The target is a DnaJ domain-containing protein from Nitrospinaceae.

Target sequence, whose residues appear below without a prefix: MIKTPYHVLELSPQASNDDIKKAYRKMASQYHPDRVNGEDEKTIAEAHSKFLEIQSAYQELGELRQF

Starting antibody Fv, with heavy (H:) and light (L:) chains each numbered sequentially: VH: EVQLVQSGAEVKKPGSSVKVSCKASGYRFIYYNINWVRQAPGQGLEWMGEILTILDKAFYAQKFQGRVTITADKSTSTAYMELSSLRSEDTAVYYCARLKIRGEPGGAFDYWGQGTTVTVSS VL: DIQMTQSPSSLSASVGDRVTITCRISENISNELAWYQQKPGKAPKLLIYAADKLEDGVPSRFSGSGSGTDFTLTISSLQPEDFATYYCQHHEHYSSTFGQGTKLEIK

Here is the predicted structure of the unmutated complex.
């Protein structure tokens, strides 16, 4: 089963490079683990996992799209 | 309090390498990227590269590609920049800086190290 | 590559003056621009991010404006501690570019 970086960033595969960059900035900030600092451990762990996914997806798209 | 503390001044001969360290404290190191910027005497700021700390992956300005290596050690919260094949033109103050993405377009460097002077002389 | 040009490269001004520094970029960068202050022998200090947002702890006499390709840093009433060099900066997708700097000196 192929897990796509577009799915992680909530984008279609037809998204522009600018759309990818905008989605990344929004999601990296929204799911930054420091925004949930002081919450329960489950919430913090979920933020960490999502943040890592977002970083990996964006780096992968940067390589694919050569940006 | 957030701090970036850099290694001390270096005097190097042409053709050698220098490795500058940047130890972070007061925040969770893996969640913020580290950038390296240099400034030659009397000159402006020149971006060298960035390490994506959580992924341990670095990106470099084209000018430095092939001569610079940027790394991070998560266990010590320390970033490193190594510049090889040094020339007199590499004489500069080298800074590390933390990138913070703030939900608006673009990021900014909110904390800087104190700078490390590297002098390249024969 | 993005080209960033600051104007003027240097200027002299008196305490109490209103000072304006501009940054022109070769591409539309929306509001993805920051301003830094640097004093001799010190690391740069962030003043403005996202074109017009004031960093915590920065005096309100500093303001930023602009969008797209033309950006302005304004100091509304110059203080003695404001004599420094100012840089604009754009950071996007693992890359960053600085303007050449504007040196602000005492007249």
């Amino acid at each position: 089963m192929i897990k796509t970086p577009y799915h992680v960033l909530e984008l279609s595969p037809q998204a522009s490079n600018d759309d990818i960059k905008k989605a990344y900035r929004k999601m990296a900030s929204q799911y930054h683990p420091d925004r949930v600092n002081g919450e329960d451990e489950k919430t913090i762990a979920e933020a960490h996992s999502k943040f890592l996914e977002i970083q990996s997806a964006y780096q992968e798209l940067g390589e694919l799209r050569q940006f | 309090e957030v701090q970036l503390v850099q290694s001390g001044a270096e005097v190097k001969k042409p053709g050698s390498s220098v490795k500058v360290s940047c130890k972070a404290s007061g925040y969770r190191f893996i969640y913020y990227n580290i950038n390296w910027v240099r400034q030659a005497p009397g000159q402006g700021l020149e971006w060298m590269g960035e390490i994506l700390t959580i992924l341990d992956k670095a990106f470099y300005a084209q000018k430095f590609q092939g001569r610079v290596t940027i790394t991070a050690d998560k266990s010590t919260s320390t970033a490193y920049m190594e510049l090889s094949s040094l020339r007199s033109e590499d004489t500069a103050v080298y800074y590390c800086a933390r990138l913070k993405i703030r939900g608006e377009p673009g990021g900014a460097f909110d904390y800087w190290g104190q700078g490390t002077t590297v002098t390249v002389s024969s | 590559d993005i080209q960033m040009t600051q104007s003027p490269s240097s200027l002299s001004a008196s305490v109490g003056d209103r000072v304006t520094i501009t940054c022109r970029i070769s591409e539309n960068i929306s509001n993805e621009l920051a301003w830094y202050q640097q004093k001799p022998g010190k690391a740069p200090k962030l003043l403005i991010y996202a074109a017009d947002k004031l960093e915590d702890g920065v005096p309100s006499r500093f303001s930023g404006s602009g969008s797209g390709t033309d950006f302005t840093l304004t100091i509304s009433s110059l203080q003695p501690e404001d004599f420094a060099t100012y840089y604009c900066q754009h950071h996007e997708h693992y890359s960053s570019t600085f303007g050449q700097g504007t040196k602000l000196e005492i007249k």

Every structure and every effect on binding described here is a computer prediction, not a measurement.

The first design pairs H:p.Leu55Ile with L:p.Glu32Phe, and its predicted binding outcome, compared with the starting antibody, is a large loss. H:Leu55, in CDR-H2, normally rests against Gln55, Ser56 and Gln59 on a target helix, while L:Glu32, in CDR-L1, forms a salt bridge with Arg25. Isoleucine branches closer to the backbone, and phenylalanine has no charge to offer the arginine. Either could matter, but the variant has no reliable pose to inspect. The starting antibody remains the current lead.

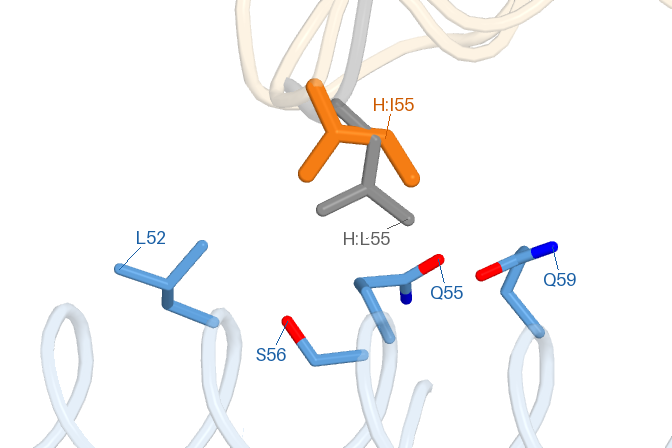
H:p.Leu55Ile overlaid on the earlier pose near Gln55, Ser56 and Gln59, with the old side chain gray, the new one orange and target residues blue. Dashes in these pictures mark polar contacts in a single prediction; only those that persist from model to model count as bonds in the text.

The next design carries H:p.Tyr32Arg and H:p.Gly106Val, which together seem to hurt predicted binding badly. H:Tyr32, in CDR-H1, lies against His32 and Asp34 and hydrogen-bonds to the aspartate. Arginine might in principle pair with that acid, but it gives up the flat ring. Valine adds bulk in CDR-H3, where glycine only grazes Arg25. The complex cannot be modelled with confidence, and neither swap is kept.

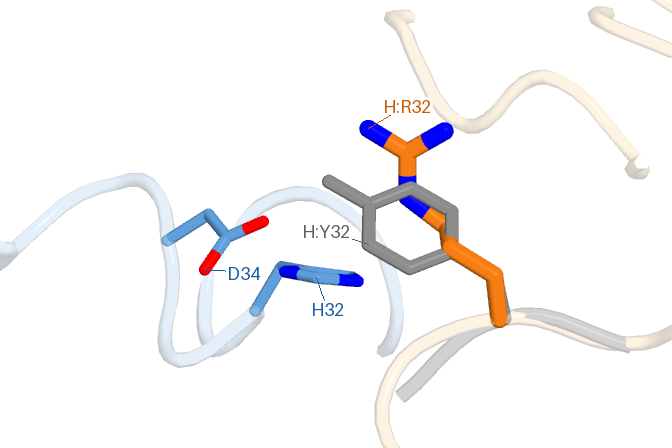
H:p.Tyr32Arg overlaid on the earlier pose, beside His32 and Asp34.

With H:p.Leu55Phe and H:p.Lys57Ser present, the binder's hold on the target is expected to loosen sharply. In the current lead, H:Lys57 lies along Gln59 and makes a salt bridge with Glu63, which serine is too short and uncharged to reproduce. Phenylalanine also puts a larger, stiffer group where leucine fits against the helix. No dependable pose emerges to separate these effects.

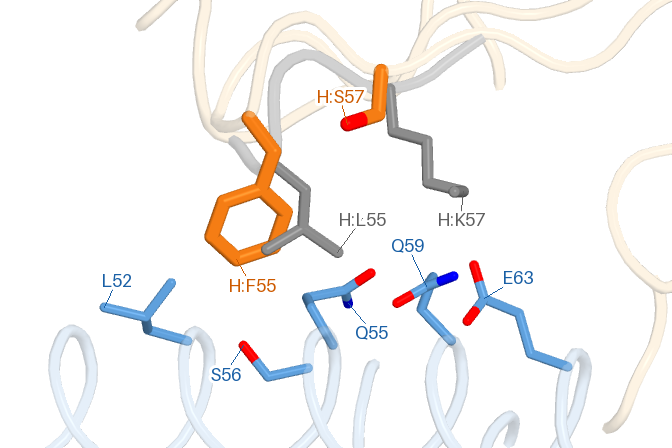
H:p.Leu55Phe and H:p.Lys57Ser overlaid on the earlier pose, with Gln55, Ser56, Gln59 and Glu63.

For H:p.Tyr32Arg with L:p.Tyr94Trp, the computed result against the current lead is a heavy loss. L:Tyr94, in CDR-L3, leans on Tyr58, and tryptophan would need more room there. The binding mode is again unresolved. H:Arg32 has now done poorly with two different partners, which casts suspicion on it and leaves the tryptophan hard to judge.

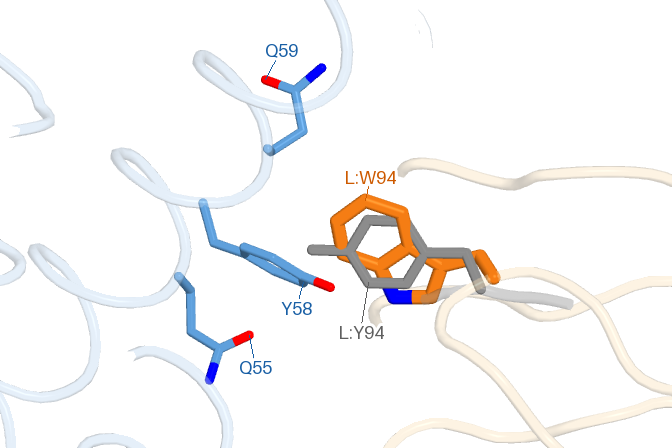
L:p.Tyr94Trp overlaid on the earlier pose, near Gln55, Tyr58 and Gln59.

Combining H:p.Leu55Pro and L:p.Tyr94Arg appears very harmful to modelled binding. Proline constrains the CDR-H2 backbone and lacks leucine's reach toward Gln55, Ser56 and Gln59, while arginine puts a flexible cation in place of the ring beside Tyr58. The new contacts cannot be assigned reliably. Every replacement of H:Leu55 has fared badly, suggesting that its shape matters, although each has come with a second swap.

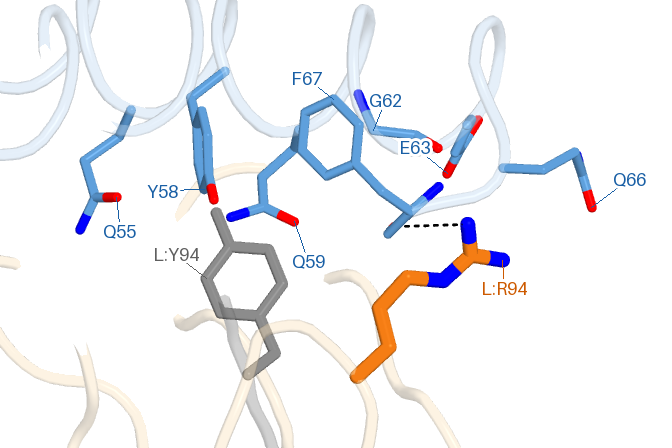
L:p.Tyr94Arg with nearby target residues, including Tyr58, Gln59, Glu63 and Phe67.

Provided H:p.Arg102Tyr and H:p.Pro105Asp are both present, the binder's hold is predicted to tighten. These CDR-H3 positions only brush the target before and after, H:102 at Ser29 and H:105 at Arg25, so their direct contacts do not explain the gain. One possibility is that removing a positive charge and adding a negative one suits a helix bearing Lys21, Lys22, Arg25 and Lys26. This design becomes the current lead, and both swaps carry forward.

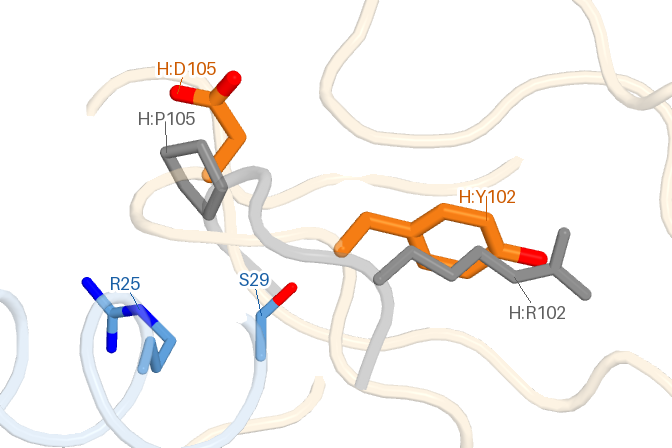
H:p.Arg102Tyr and H:p.Pro105Asp beside Arg25 and Ser29.

The predicted outcome for H:p.Arg28Tyr with H:p.Tyr32Pro, relative to the new lead, is a large loss. H:Arg28, in CDR-H1, touches Pro33, hydrogen-bonds to its backbone and forms a salt bridge with Asp34. Tyrosine cannot supply that charge, and proline at H:32 has neither the ring nor the hydroxyl that meet His32 and Asp34. Altering both of these partners of Asp34 leaves no trustworthy pose.

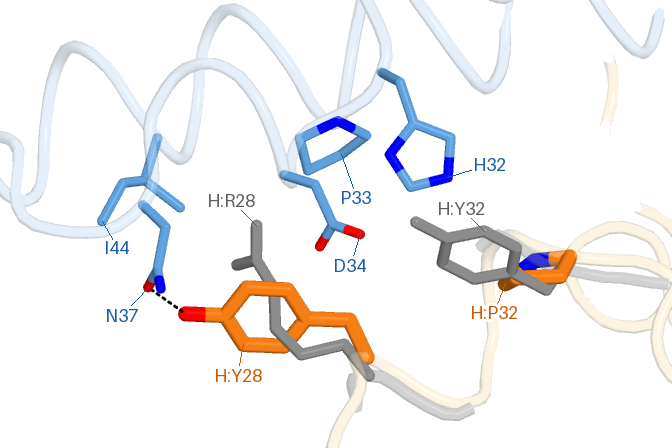
H:p.Arg28Tyr and H:p.Tyr32Pro near His32, Pro33 and Asp34.

A design with H:p.Tyr32Thr and L:p.Tyr94Leu seems, in the prediction, to weaken binding greatly. Threonine keeps a hydroxyl but is much shorter than tyrosine: it merely skims His32, and the packing and hydrogen bond with Asp34 disappear. L:Leu94 gives up Tyr58 and finds no lasting contact in exchange. Both positions lose their hold with nothing to compensate, which plausibly accounts for the result.

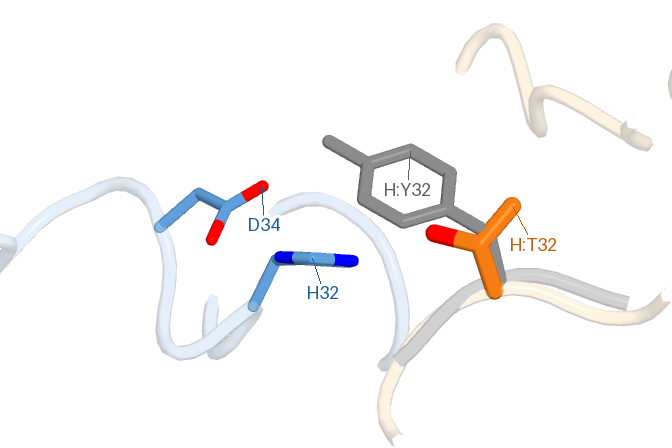
H:p.Tyr32Thr beside His32 and Asp34.

Once H:p.Tyr31Phe and H:p.Gly106Asp are in place, the modelled grip slackens severely. H:Tyr31, in CDR-H1, nestles among His32, Pro33, His48 and Phe51, hydrogen-bonding to His32 through its backbone and to His48 through its side chain. Phenylalanine keeps the ring but lacks the hydroxyl needed for the latter bond. Aspartate might seem a good neighbour for Arg25, yet H:106 may need glycine's small size or flexibility, as the valine design also hints. Without a credible pose, both explanations stay tentative.

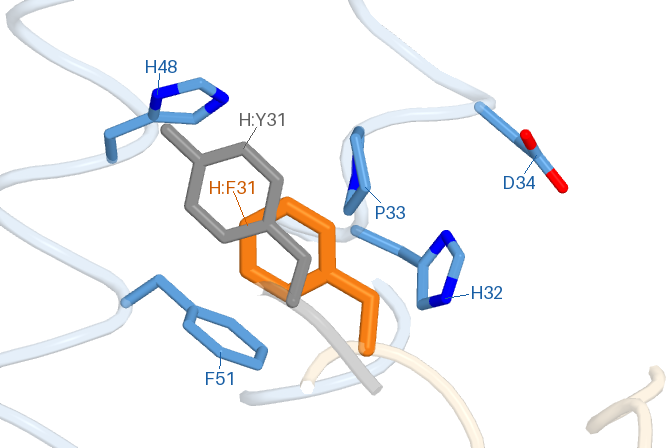
H:p.Tyr31Phe among His32, Pro33, Asp34, His48 and Phe51.

Set against the current lead, H:p.Arg28Pro plus L:p.His93Tyr gives a steep computed loss. Proline forfeits the arginine's bonds and is only marginally in touch with Asp34. In CDR-L3, L:Tyr93 keeps the histidine's contact with Phe67 and also reaches Lys21. L:Glu32 gains a salt bridge to Lys21 as well, but the backbone of H:Glu104 loses its hydrogen bond to Arg25. The added contacts do not rescue the design, and the cost cannot be pinned on either swap.

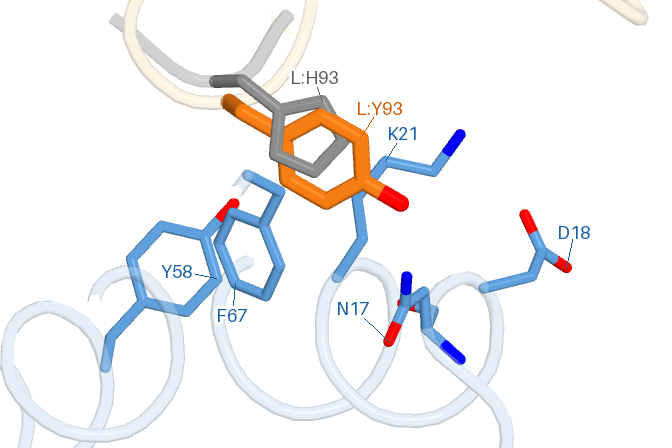
L:p.His93Tyr near Lys21, Tyr58 and Phe67.

Together, H:p.Arg28Tyr and H:p.Tyr102Phe look strongly detrimental to predicted binding. H:Tyr28 sits at the fringe of Asp34 and Asn37, without the arginine's salt bridge or its bond to Pro33. H:Phe102, lacking the hydroxyl, no longer keeps even a faint contact with Ser29. The bulky ring may suit H:28 poorly, or the hydroxyl at H:102 may matter more than its slight contact suggests.

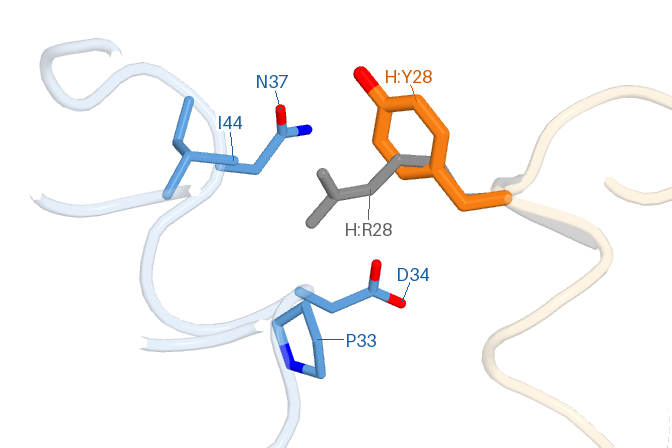
H:p.Arg28Tyr near Pro33, Asp34, Asn37 and Ile44.

If H:p.Ile101Lys and H:p.Tyr102Val are introduced, the hold is predicted to become far looser. H:Ile101, in CDR-H3, presses against Arg25, so lysine would bring a positive charge next to another, while valine removes the ring near Ser29. Charge repulsion is a reasonable guess, but the variant settles into no reliable arrangement that could confirm it.

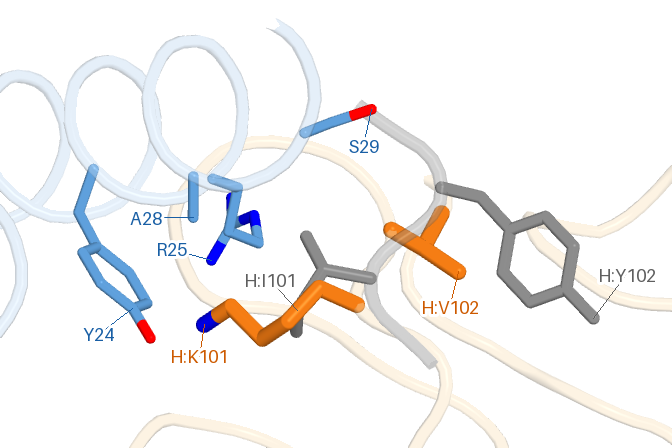
H:p.Ile101Lys and H:p.Tyr102Val overlaid on the earlier pose, with Tyr24, Arg25, Ala28 and Ser29.

The computed binding outcome for H:p.Arg28Thr with L:p.Tyr94Pro, taking the current lead as reference, is a gain. Threonine only grazes Asp34, so the arginine's salt bridge is dispensable here, and its absence alone is unlikely to explain the earlier H:28 results. L:Pro94 meets Phe67 where tyrosine met Tyr58. Elsewhere, H:Ile101 gains Tyr24, and H:Leu52 and H:Phe59 close on Gln59, while H:Lys57 leaves Gln59 and L:His93 leaves Phe67. This suggests a favourable resettling of the interface, perhaps because proline shapes CDR-L3, though neither swap is tested alone. Both join the current lead.

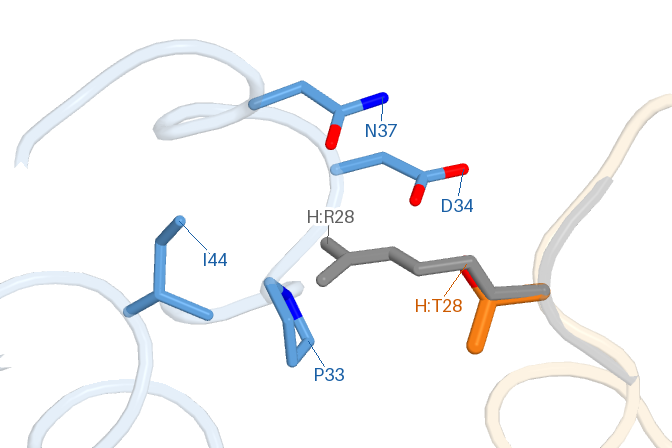
H:p.Arg28Thr near Pro33, Asp34, Asn37 and Ile44.

The pairing of H:p.Phe59Asp and H:p.Gly103Leu seems to do serious harm to modelled binding. Aspartate loses the phenylalanine's contact with Gln59. Where glycine skims Arg25, Lys26 and Ser29, H:Leu103 lies against Ser29 and Gln30 and makes a backbone hydrogen bond to Ser29. However, H:Ile101 loses Tyr24 and H:Glu104 loses its backbone bond to Arg25. L:Glu92 moves its salt bridge from Lys21 to Arg25, and L:His93 gains a hydrogen bond to Tyr58. The leucine may win its local contacts by displacing the rest of CDR-H3.

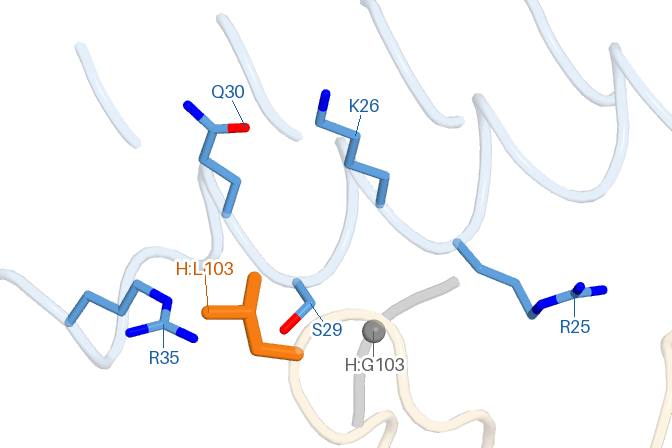
H:p.Gly103Leu with Arg25, Lys26, Ser29 and Gln30.

Given H:p.Leu52Val and L:p.Glu92Asp, the binder is expected to hold the target more tightly. L:Glu92, in CDR-L3, forms a salt bridge with Lys21 but also lies close to the like-charged Asp18. The shorter aspartate keeps the bridge without that close approach, which may relieve repulsion. H:Val52 gives up Gln59 and just reaches Gln55, while H:Leu55 regains Ser56 and H:Lys57 returns to Gln59. The gain comes despite H:Lys57 losing its bridge to Glu63, and H:Phe59 and L:His93 parting from Gln59. Both swaps are carried into the current lead.

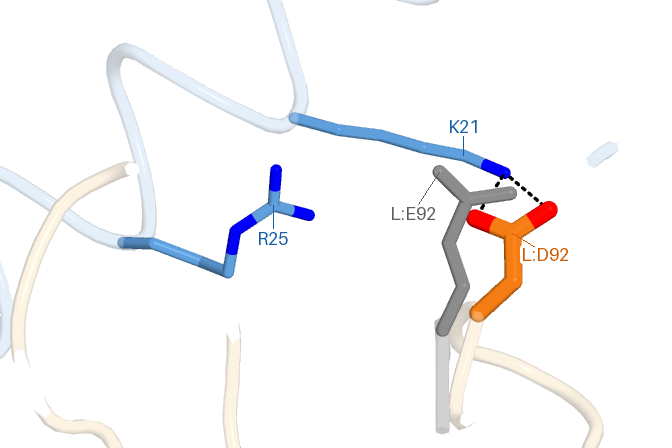
L:p.Glu92Asp beside Lys21 and Arg25.

Compared with that lead, H:p.Tyr32Lys with L:p.His93Tyr comes out as a major predicted loss. L:His93 now rests on Tyr58 and hydrogen-bonds to Lys21 through its backbone, a fit that a larger ring might disturb. Lysine at H:32, like arginine, offers Asp34 a charge but offers His32 no ring. The pose is too uncertain to read, although the outcome matches every other replacement of H:Tyr32.

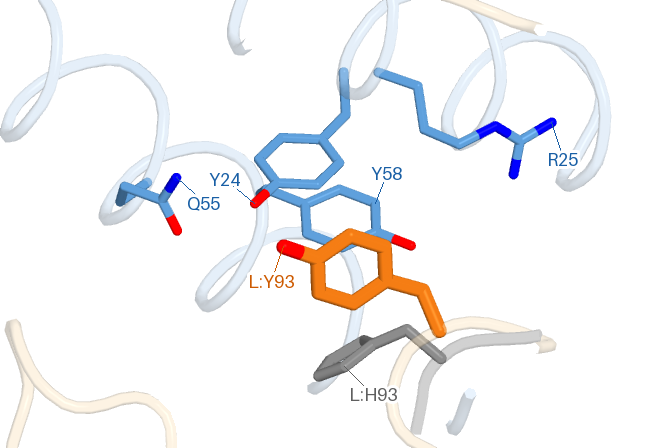
L:p.His93Tyr overlaid on the earlier pose, near Tyr24, Arg25, Gln55 and Tyr58.

A design bearing H:p.Ile54Phe and H:p.Gly103Ser appears to cut predicted binding substantially. H:Ile54, in CDR-H2, fits against Phe51, Leu52 and Gln55. Phenylalanine retains only Leu52, and neighbouring H:Leu55 slips off Ser56, suggesting that the ring is too bulky to seat in this largely hydrophobic patch. H:Ser103 still glances off Arg25 and Ser29 but no longer Lys26. Neither swap is kept.

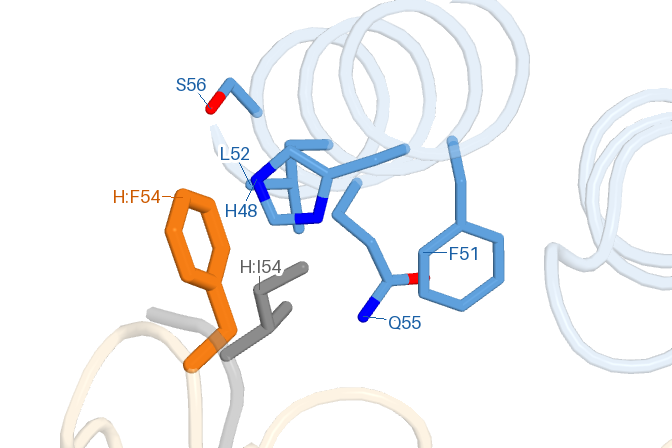
H:p.Ile54Phe near Phe51, Leu52, Gln55 and Ser56.

The best design overall carries H:p.Arg28Thr, H:p.Leu52Val, H:p.Arg102Tyr, H:p.Pro105Asp, L:p.Glu92Asp and L:p.Tyr94Pro. It is predicted to bind far better than the starting antibody, with a confidently modelled interface.

Its sequence: VH: EVQLVQSGAEVKKPGSSVKVSCKASGYTFIYYNINWVRQAPGQGLEWMGEIVTILDKAFYAQKFQGRVTITADKSTSTAYMELSSLRSEDTAVYYCARLKIYGEDGGAFDYWGQGTTVTVSS VL: DIQMTQSPSSLSASVGDRVTITCRISENISNELAWYQQKPGKAPKLLIYAADKLEDGVPSRFSGSGSGTDFTLTISSLQPEDFATYYCQHHDHPSSTFGQGTKLEIK

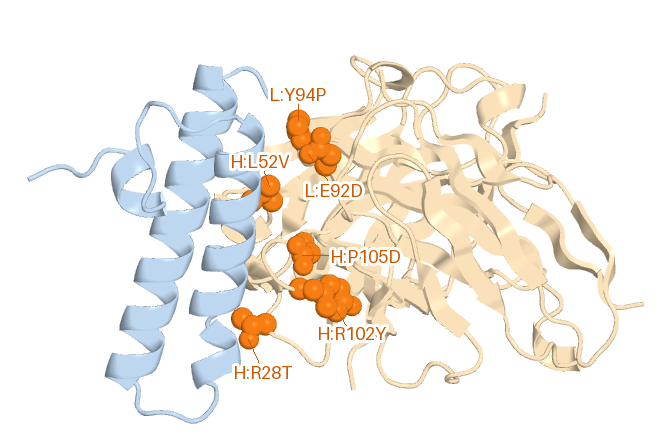
The whole final complex, with the target pale blue, the binder pale orange and side chains that differ from the start shown as orange spheres.

Because the swaps come in pairs, preferences at single positions are inferences. Around His32, the predictions favor tyrosines at H:31 and H:32, whose rings supply packing and whose hydroxyls can bond to His48 and Asp34. Along the helix from Phe51 to Gln59, they favor aliphatic side chains of the right shape, H:Ile54 and H:Leu55, with H:Lys57 lying against Gln59.

The basic stretch from Lys21 to Lys26 is best served by acidic partners: L:Asp92 for Lys21, L:Glu32 for Arg25, and H:Glu104 against Lys22 and Lys26 with its backbone bonded to Arg25. H:Ile101 adds nonpolar contact with Tyr24 and Arg25, while L:His93 and L:Pro94 cover Tyr58 and Phe67. Salt bridges from H:28 to Asp34 and from H:57 to Glu63 appear optional.

The predictions argue against replacing either CDR-H1 tyrosine, putting aromatic bulk at H:54 or H:55, or placing a cation at H:101 beside Arg25. They also disfavor adding side chains to the glycines at H:103 and H:106, or keeping a long acid at L:92 near Asp18. The favored designs preserve the central packing and adjust charge and loop shape around it.